# Trials of a minibinder against thioredoxin

The target is thioredoxin from Pectinidae.

Target sequence: MKDVYNMEQFETILREAGNKLVVVDFKATWCGPCKAIGPVYKNMAENEEYKNVVFCTVDVDEAPEVAEEYEVEMMPAFMFFKNGKKIKEILGANKDKIKSFIEETM

Starting binder sequence: DRERLRRLLRRLAARSPEFAAAVEAGPRGWRRVRRLGVSFWRQGIISDDEMAMIYQEAVALFRLAR

Folding the sequences together gives this model.
């Protein structure tokens, strides 16, 4: 699982992922629902079934330029990228929606 | 809501000249509003919910500033 701190790092991750699904968890330390889903997200990232999926995290206070670029307002926000383009956004701590979309798209 | 946000901003501006100045800057003060909000949160001056309100306000100001 990759911690993202700036746009240059994130753009490199997107390029190197090629056609792999990239998932980004936008979070903050003051966001209760973000903290609650964090362990679930980490378990997905460590799951052998999802080994070809790239899992990222962005703390909006540690990487504000990334949050600004994608206009993150509500958290947690999960954004999904393929071939360098955002293909989906899921707002809120809905593990079933997140899991389903990963499995449909990976 | 908007009235709750206005009371929060006034309360913080009254205790912090730096925050008052950030608010007075209008949309261009959005980064300072966010930074000072996180600082207040770390100090226990505002709650998680109040920090979320400040963050959403900073995003709204950012959209106006660009």
């Amino acid at each position: 699982m990759k911690d993202v701190y700036n746009m240059e790092q994130f753009e490199t991750i997107l390029r190197e992922a090629g056609n792999k699904l990239v998932v980004v968890d936008f979070k903050a330390t003051w966001c209760g629902p973000c903290k609650a889903i964090g362990p679930v997200y980490k378990n997905m990232a460590e799951n052998e079934e999802y080994k070809n999926v790239v899992f990222c995290t962005v703390d909006v206070d540690e990487a504000p330029e990334v949050a600004e670029e994608y206009e993150v307002e509500m958290m947690p926000a999960f954004m999904f990228f393929k071939n360098g383009k955002k293909i989906k956004e899921i707002l809120g701590a809905n593990k079933d929606k997140i899991k389903s979309f990963i499995e449909e798209t990976m | 809501d908007r009235e709750r946000l206005r009371r929060l901003l006034r309360r913080l501006a009254a205790r912090s000249p730096e925050f008052a100045a950030a608010v007075e800057a209008g949309p261009r003060g959005w980064r300072r509003v966010r930074r000072l909000g996180v600082s207040f949160w770390r100090q226990g001056i505002i709650s998680d919910d109040e920090m979320a309100m400040i963050y959403q306000e900073a995003v709204a100001l950012f959209r106006l500033a660009r």

Nothing here is measured in an assay: every structure and every effect on binding is a model's prediction.

## Trial 1: M51->E and R66->Q

In the starting binder, our running best, M51 rests against target W30 and R66 forms a salt bridge with target E71. By your estimate, do M51->E and R66->Q strengthen, weaken or preserve binding?

Prediction: They weaken it greatly, and we discard them.

The model cannot place this variant reliably. Putting a charge against tryptophan and removing a salt bridge could each be costly.

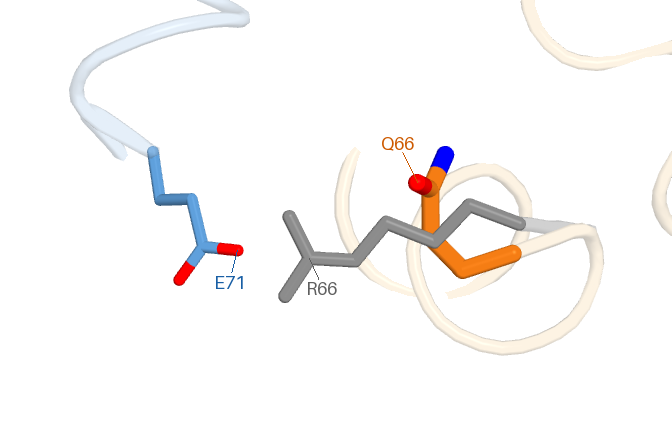
R66->Q near target E71, overlaid on the earlier pose, with the old side chain gray, the new one orange and target residues blue. In every panel, a dashed line is a polar contact in that particular model; a bond that most other predictions lack is treated as absent in the text.

## Trial 2: W30->H

The binder has its own W30, in helix 3, lying against target E68. How does W30->H compare with the running best in predicted affinity?

Prediction: It far outperforms it and becomes the running best.

H30 only grazes E68. Binder R34 leaves E68 to pair with target D61 and lean on P64, while binder D48 eases away from target W30. Perhaps the smaller, more polar ring lets helix 3 settle better against this acidic surface.

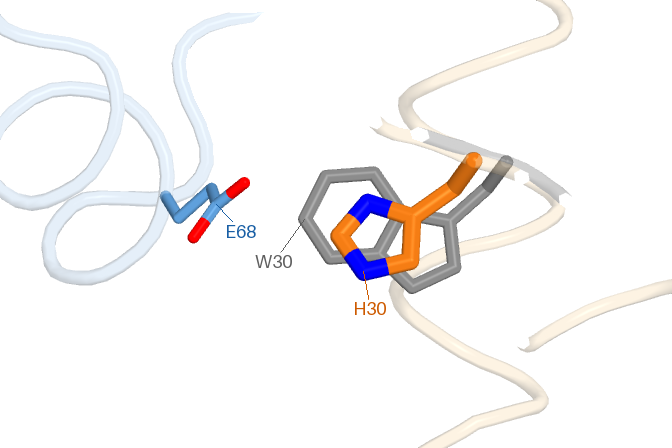
Binder W30->H beside target E68.

## Trial 3: V38->I

Binder V38, in helix 3, just brushes target W30 and D61. Does V38->I lose or gain predicted affinity relative to the running best?

Prediction: It loses a great deal, so V38 stays.

I38 presses against D61, and binder R34 abandons D61 and P64 for E68. Isoleucine adds bulk to a side chain that branches close to the backbone, which may fit awkwardly here.

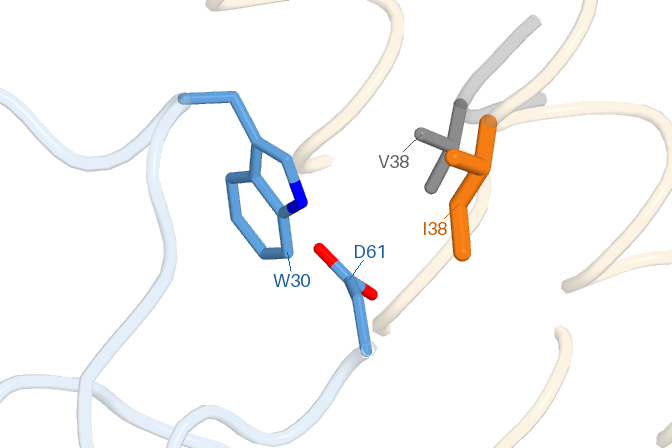
V38->I with target W30 and D61.

## Trial 4: R34->A

Binder R34 pairs with target D61 and lies against P64. Is R34->A expected to bind worse than the running best?

Prediction: Yes, far worse, and we keep R34.

No dependable bound arrangement emerges. Alanine has neither the reach nor the positive charge of arginine, which probably helps hold helix 3 against the target's carboxylates.

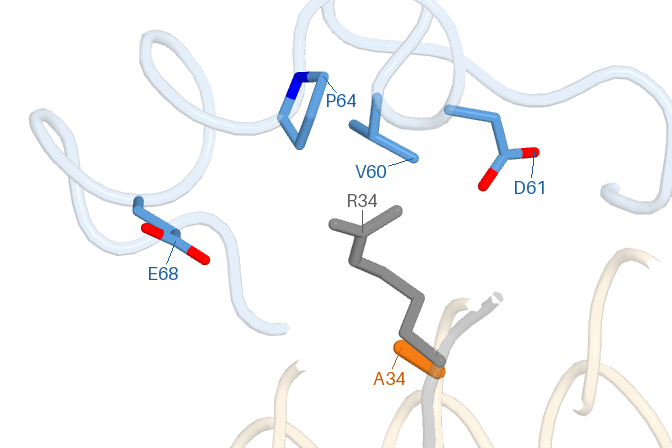
R34->A with target V60, D61, P64 and E68.

## Trial 5: V38->K and D48->E

Binder V38 lightly contacts target W30 and D61, and D48, in helix 4, skims the same tryptophan. Would V38->K with D48->E improve on the running best?

Prediction: Probably not; binding looks about the same, and neither swap is kept.

K38 lies against target W30 and forms a salt bridge with D61. E48 reaches target C31 and hydrogen-bonds to the backbone of G32. Binder R31 meets P64, and R34 trades D61 for E68. Lysine may simply take over arginine's partner, and the added contacts bring no clear net gain.

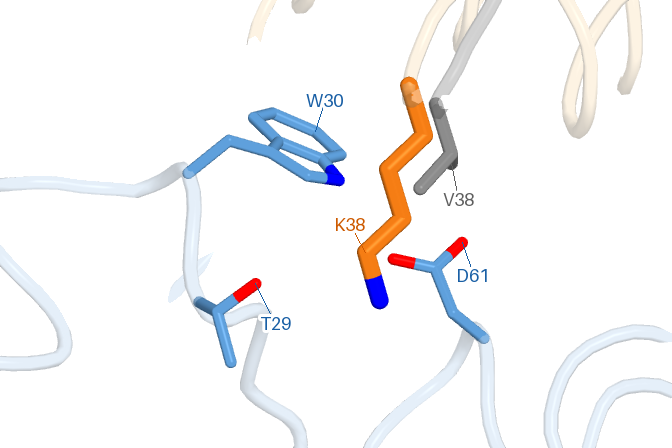
V38->K with target T29, W30 and D61.

## Trial 6: D48->H and A52->R

Binder D48 and A52, a turn apart in helix 4, both sit at the fringe of target W30. What is your estimate for D48->H with A52->R: stronger binding, weaker or unchanged?

Prediction: Much weaker, so both are dropped.

The variant's position on the target is uncertain. Losing the acid at 48 or bringing a positive charge to 52 might be responsible, but this pair cannot tell us which.

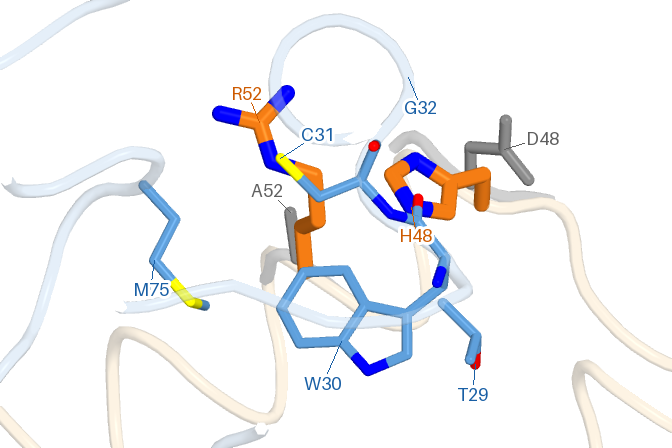
D48->H and A52->R, overlaid on the earlier pose, near target T29, W30, C31, G32 and M75.

## Trial 7: Y55->R and F62->H

In helix 4, binder Y55 nestles among target W30, V60, E73 and M75 and hydrogen-bonds to the backbone of V72. Binder F62 lies against target E68. How do Y55->R and F62->H together compare with the running best?

Prediction: They fall far short in binding and are set aside.

The model finds no convincing fit. Arginine plausibly cannot replace an aromatic ring in this largely nonpolar site, though H62 may share the blame.

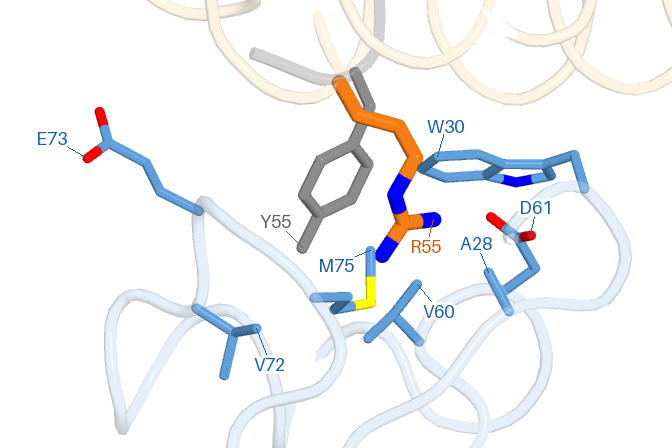
Y55->R, overlaid on the earlier pose, among target W30, V60, V72, E73 and M75.

## Trial 8: R63->A

Binder R63, late in helix 4, forms salt bridges with target E71 and E73 and lies along the latter. Is predicted affinity lost or gained with R63->A?

Prediction: Much is lost, and R63 remains.

A63 makes no lasting contact. Binder H30 gains a hydrogen bond to target E68, but R34 lets go of D61 and P64, and Y55 loses its bond to V72. This suggests that the arginine, by gripping the acidic loop, steadies the wider interface.

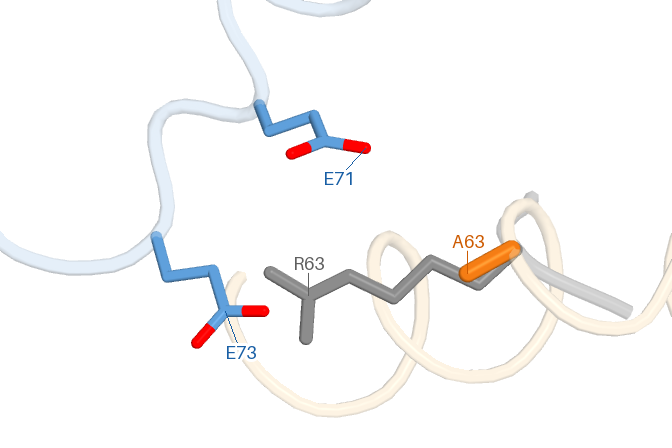
R63->A with target E71 and E73.

## Trial 9: R34->F and R63->K

Binder R34 engages target D61 and P64, while R63 holds E71 and E73. Should we expect R34->F with R63->K to bind worse than the running best?

Prediction: Yes, by a wide margin, and neither is retained.

The bound geometry is unresolved. Phenylalanine cannot form a salt bridge, and lysine keeps the charge without arginine's broad hydrogen-bonding head. Since position 34 is already known to be sensitive, we cannot judge K63 separately.

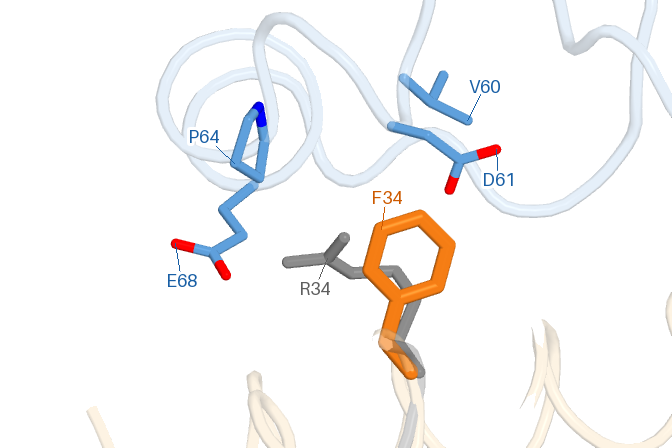
R34->F, overlaid on the earlier pose, near target V60, D61, P64 and E68.

## Trial 10: A52->G and R63->F

Binder A52 grazes target W30, and R63 bridges E71 and E73. Would A52->G with R63->F make a better binder?

Prediction: Probably not; it looks much worse, and the running best stands.

G52 still skims the tryptophan. F63 rests on E71, but the salt bridges are gone, so bulk seems a poor substitute for charge. Glycine may also loosen the helix.

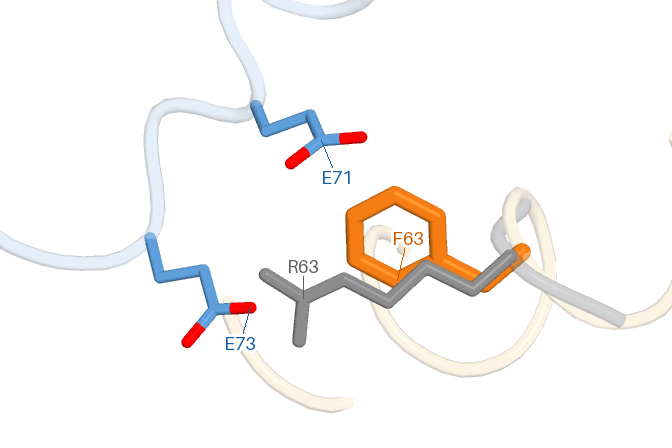
R63->F with target E71 and E73.

## Trial 11: M51->W

Binder M51 sits against target W30. By your estimate, does M51->W strengthen, weaken or preserve binding?

Prediction: It weakens it sharply, so methionine stays.

The model cannot settle on a placement. Together with the E51 variant, this hints that the site needs a side chain that is both nonpolar and pliable, and a rigid indole may not fit.

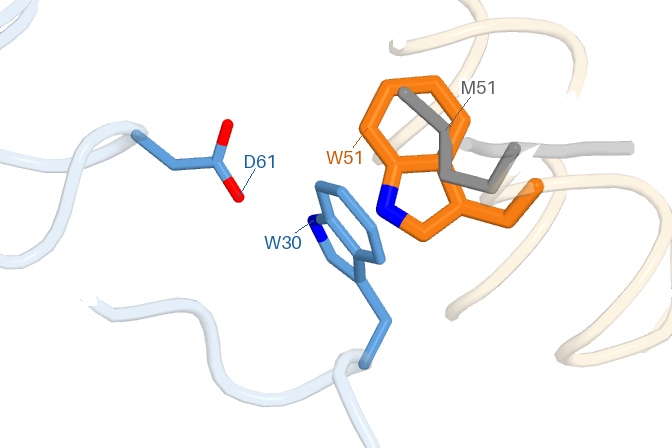
M51->W with target W30 and D61.

## Trial 12: W41->I and R63->N

Binder W41, in helix 3, covers target T29 and W30, while R63 pairs with E71 and E73. Where does W41->I with R63->N stand against the running best?

Prediction: Far below it in affinity, and both swaps are rejected.

No trustworthy complex results. Isoleucine offers less surface than tryptophan, and asparagine is short and neutral. Losing R63 could suffice, leaving the cost of I41 unknown.

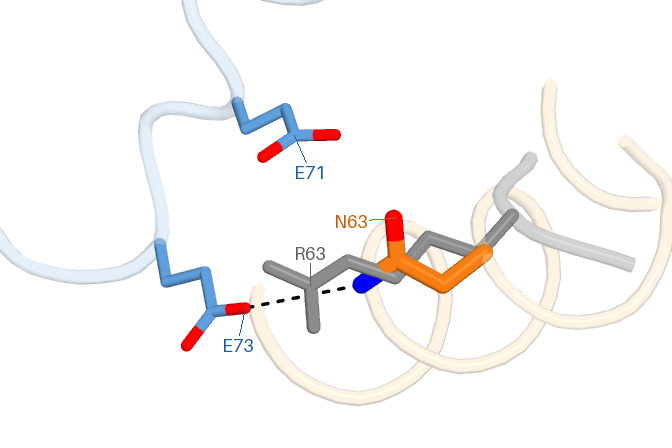
R63->N with target E71 and E73.

## Trial 13: V38->I and F62->Y

Binder V38 lightly touches target W30 and D61, and F62 rests on E68. Do V38->I and F62->Y together lose or gain predicted affinity?

Prediction: They lose heavily and are not carried forward.

I38 again meets D61 as binder R34 leaves D61 and P64. Y62 has no stable partner, though binder D48 closes on target W30. Isoleucine alone fares badly too, so the loss need not come from tyrosine.

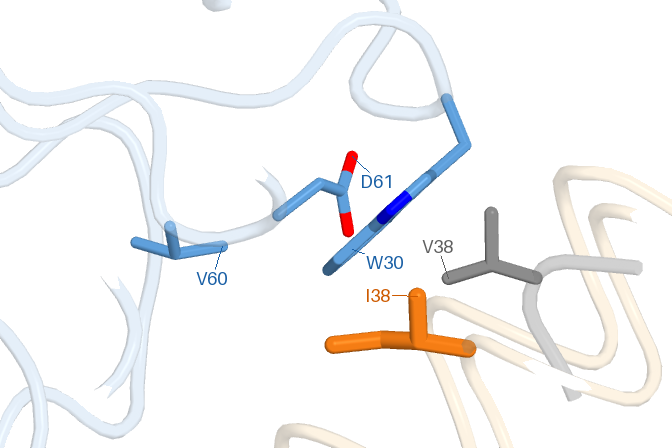
V38->I with target W30, V60 and D61.

## Trial 14: R31->N

Binder R31, in helix 3, forms a salt bridge with target E68. Is R31->N expected to bind worse than the running best?

Prediction: No, the two are comparable, and we stay with R31.

N31 makes no persistent contact, yet little changes. This bridge may be exposed enough that water competes well for both charges, making it less valuable than those of R63.

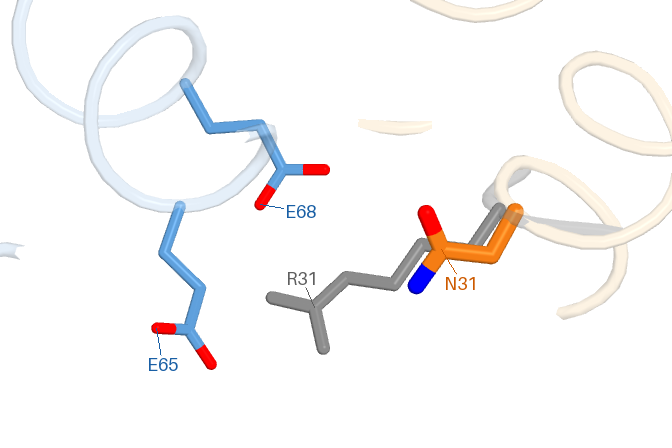
R31->N near target E65 and E68.

## Trial 15: Y55->M and F62->R

Binder Y55 contacts target W30, V60, E73, M75 and the V72 backbone, while F62 leans on E68. Would Y55->M with F62->R improve the binder?

Prediction: Probably not; binding looks far weaker, and we discard both.

The docking is again uncertain. Methionine is nonpolar but lacks tyrosine's ring and hydroxyl, both likely useful here. Each swap at 55 comes with one at 62, however, so the cause is not isolated.

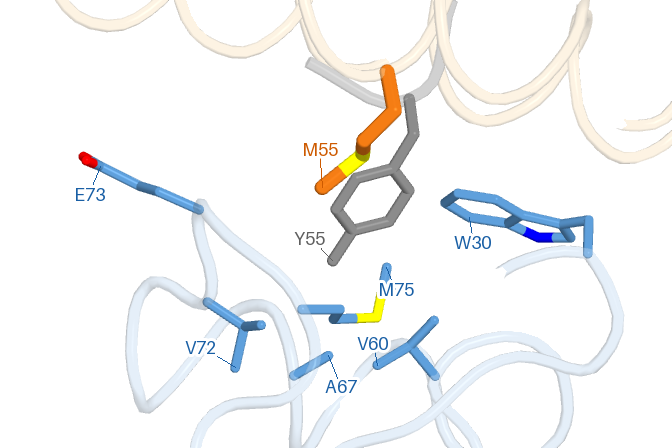
Y55->M, overlaid on the earlier pose, among target W30, V60, A67, V72, E73 and M75.

## Trial 16: V38->L and S39->D

Binder V38 brushes target W30 and D61, and its neighbour S39 has no regular contact with the target. What do you estimate for V38->L with S39->D: stronger binding, weaker or unchanged?

Prediction: Stronger, and this pair enters the running best.

L38 rests against D61, while D39 stays clear of the target. Binder R34 moves from D61 and P64 to E68, and D48 closes on target W30. Isoleucine causes much the same rearrangement with the opposite outcome, so contacts do not explain the gain. Leucine, branching farther from the backbone, may suit the helix better, or D39 may help indirectly.

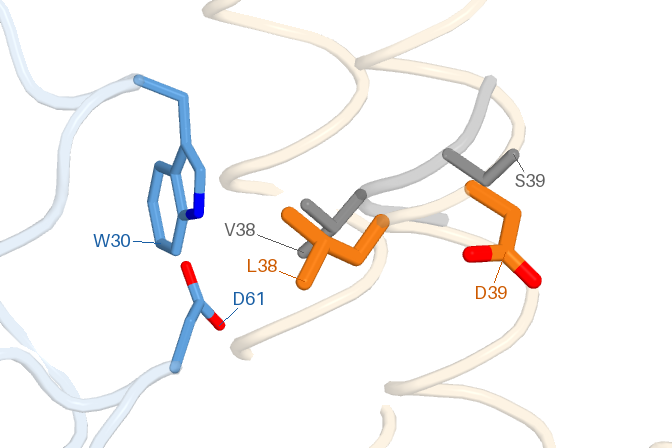
V38->L and S39->D with target W30 and D61.

## Trial 17: D48->V

Binder D48 now lies against target W30. How does D48->V compare with the running best in predicted affinity?

Prediction: It falls far short, and D48 is kept.

V48 touches the same tryptophan, so the contacts offer no explanation. An acid may help stabilize the start of helix 4, which would fit the tolerated E48 variant and the poor H48 variant, though each carries a second swap.

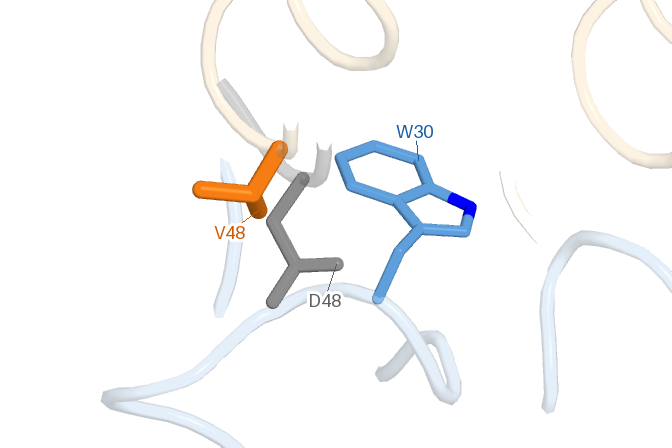
D48->V beside target W30.

## Trial 18: A52->W and F62->M

Binder A52 now rests on target W30, and F62 on E68 and E71. Is predicted affinity lost or gained with A52->W and F62->M?

Prediction: It is gained, and this becomes the running best.

W52 spreads over target W30, C31 and M75, while M62 keeps E68 and E71. Binder R34 regains P64, and R66 hydrogen-bonds to the backbone of E68. The indole plausibly covers nonpolar surface that alanine cannot reach, but flexible methionine may contribute too.

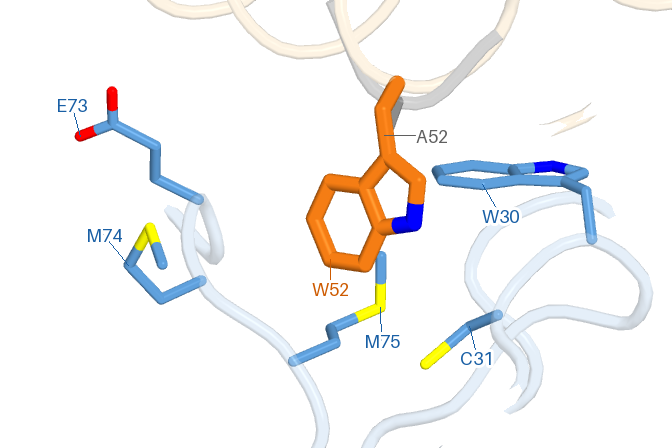
A52->W with target W30, C31, E73, M74 and M75.

## What the target asks of a binder

The best design overall carries W30->H, V38->L, S39->D, A52->W and F62->M. It is predicted to bind far better than the start, with a confidently modelled interface.

Final binder sequence: DRERLRRLLRRLAARSPEFAAAVEAGPRGHRRVRRLGLDFWRQGIISDDEMWMIYQEAVALMRLAR

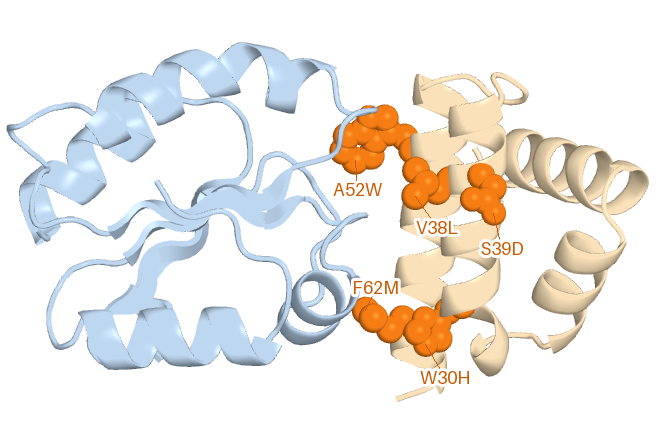
The final complex, with the target pale blue, the binder pale orange and side chains that differ from the start as orange spheres.

The predictions favor nonpolar cover around target W30, supplied by binder W41, M51, W52 and Y55. Size matters by position: tryptophan does well at 52, alongside M62, but poorly at 51. Y55 also reaches target V60 and M75 and bonds to the V72 backbone. It and W41 look worth preserving, although neither is changed alone.

Along the target's acidic surface, the predictions favor arginine at binder 63, facing E71 and E73, and at 34, even though its partners shift and it finally rests on P64. Binder R66, V59 and M62 add contacts across target E68, E71 and E73, while the salt bridge of R31 appears dispensable.

At the edges of the binder's interface, they favor histidine over tryptophan at 30, leucine at 38 paired with D39, and an acid at 48. They argue against isoleucine at 38, valine at 48, and giving up R34 or R63.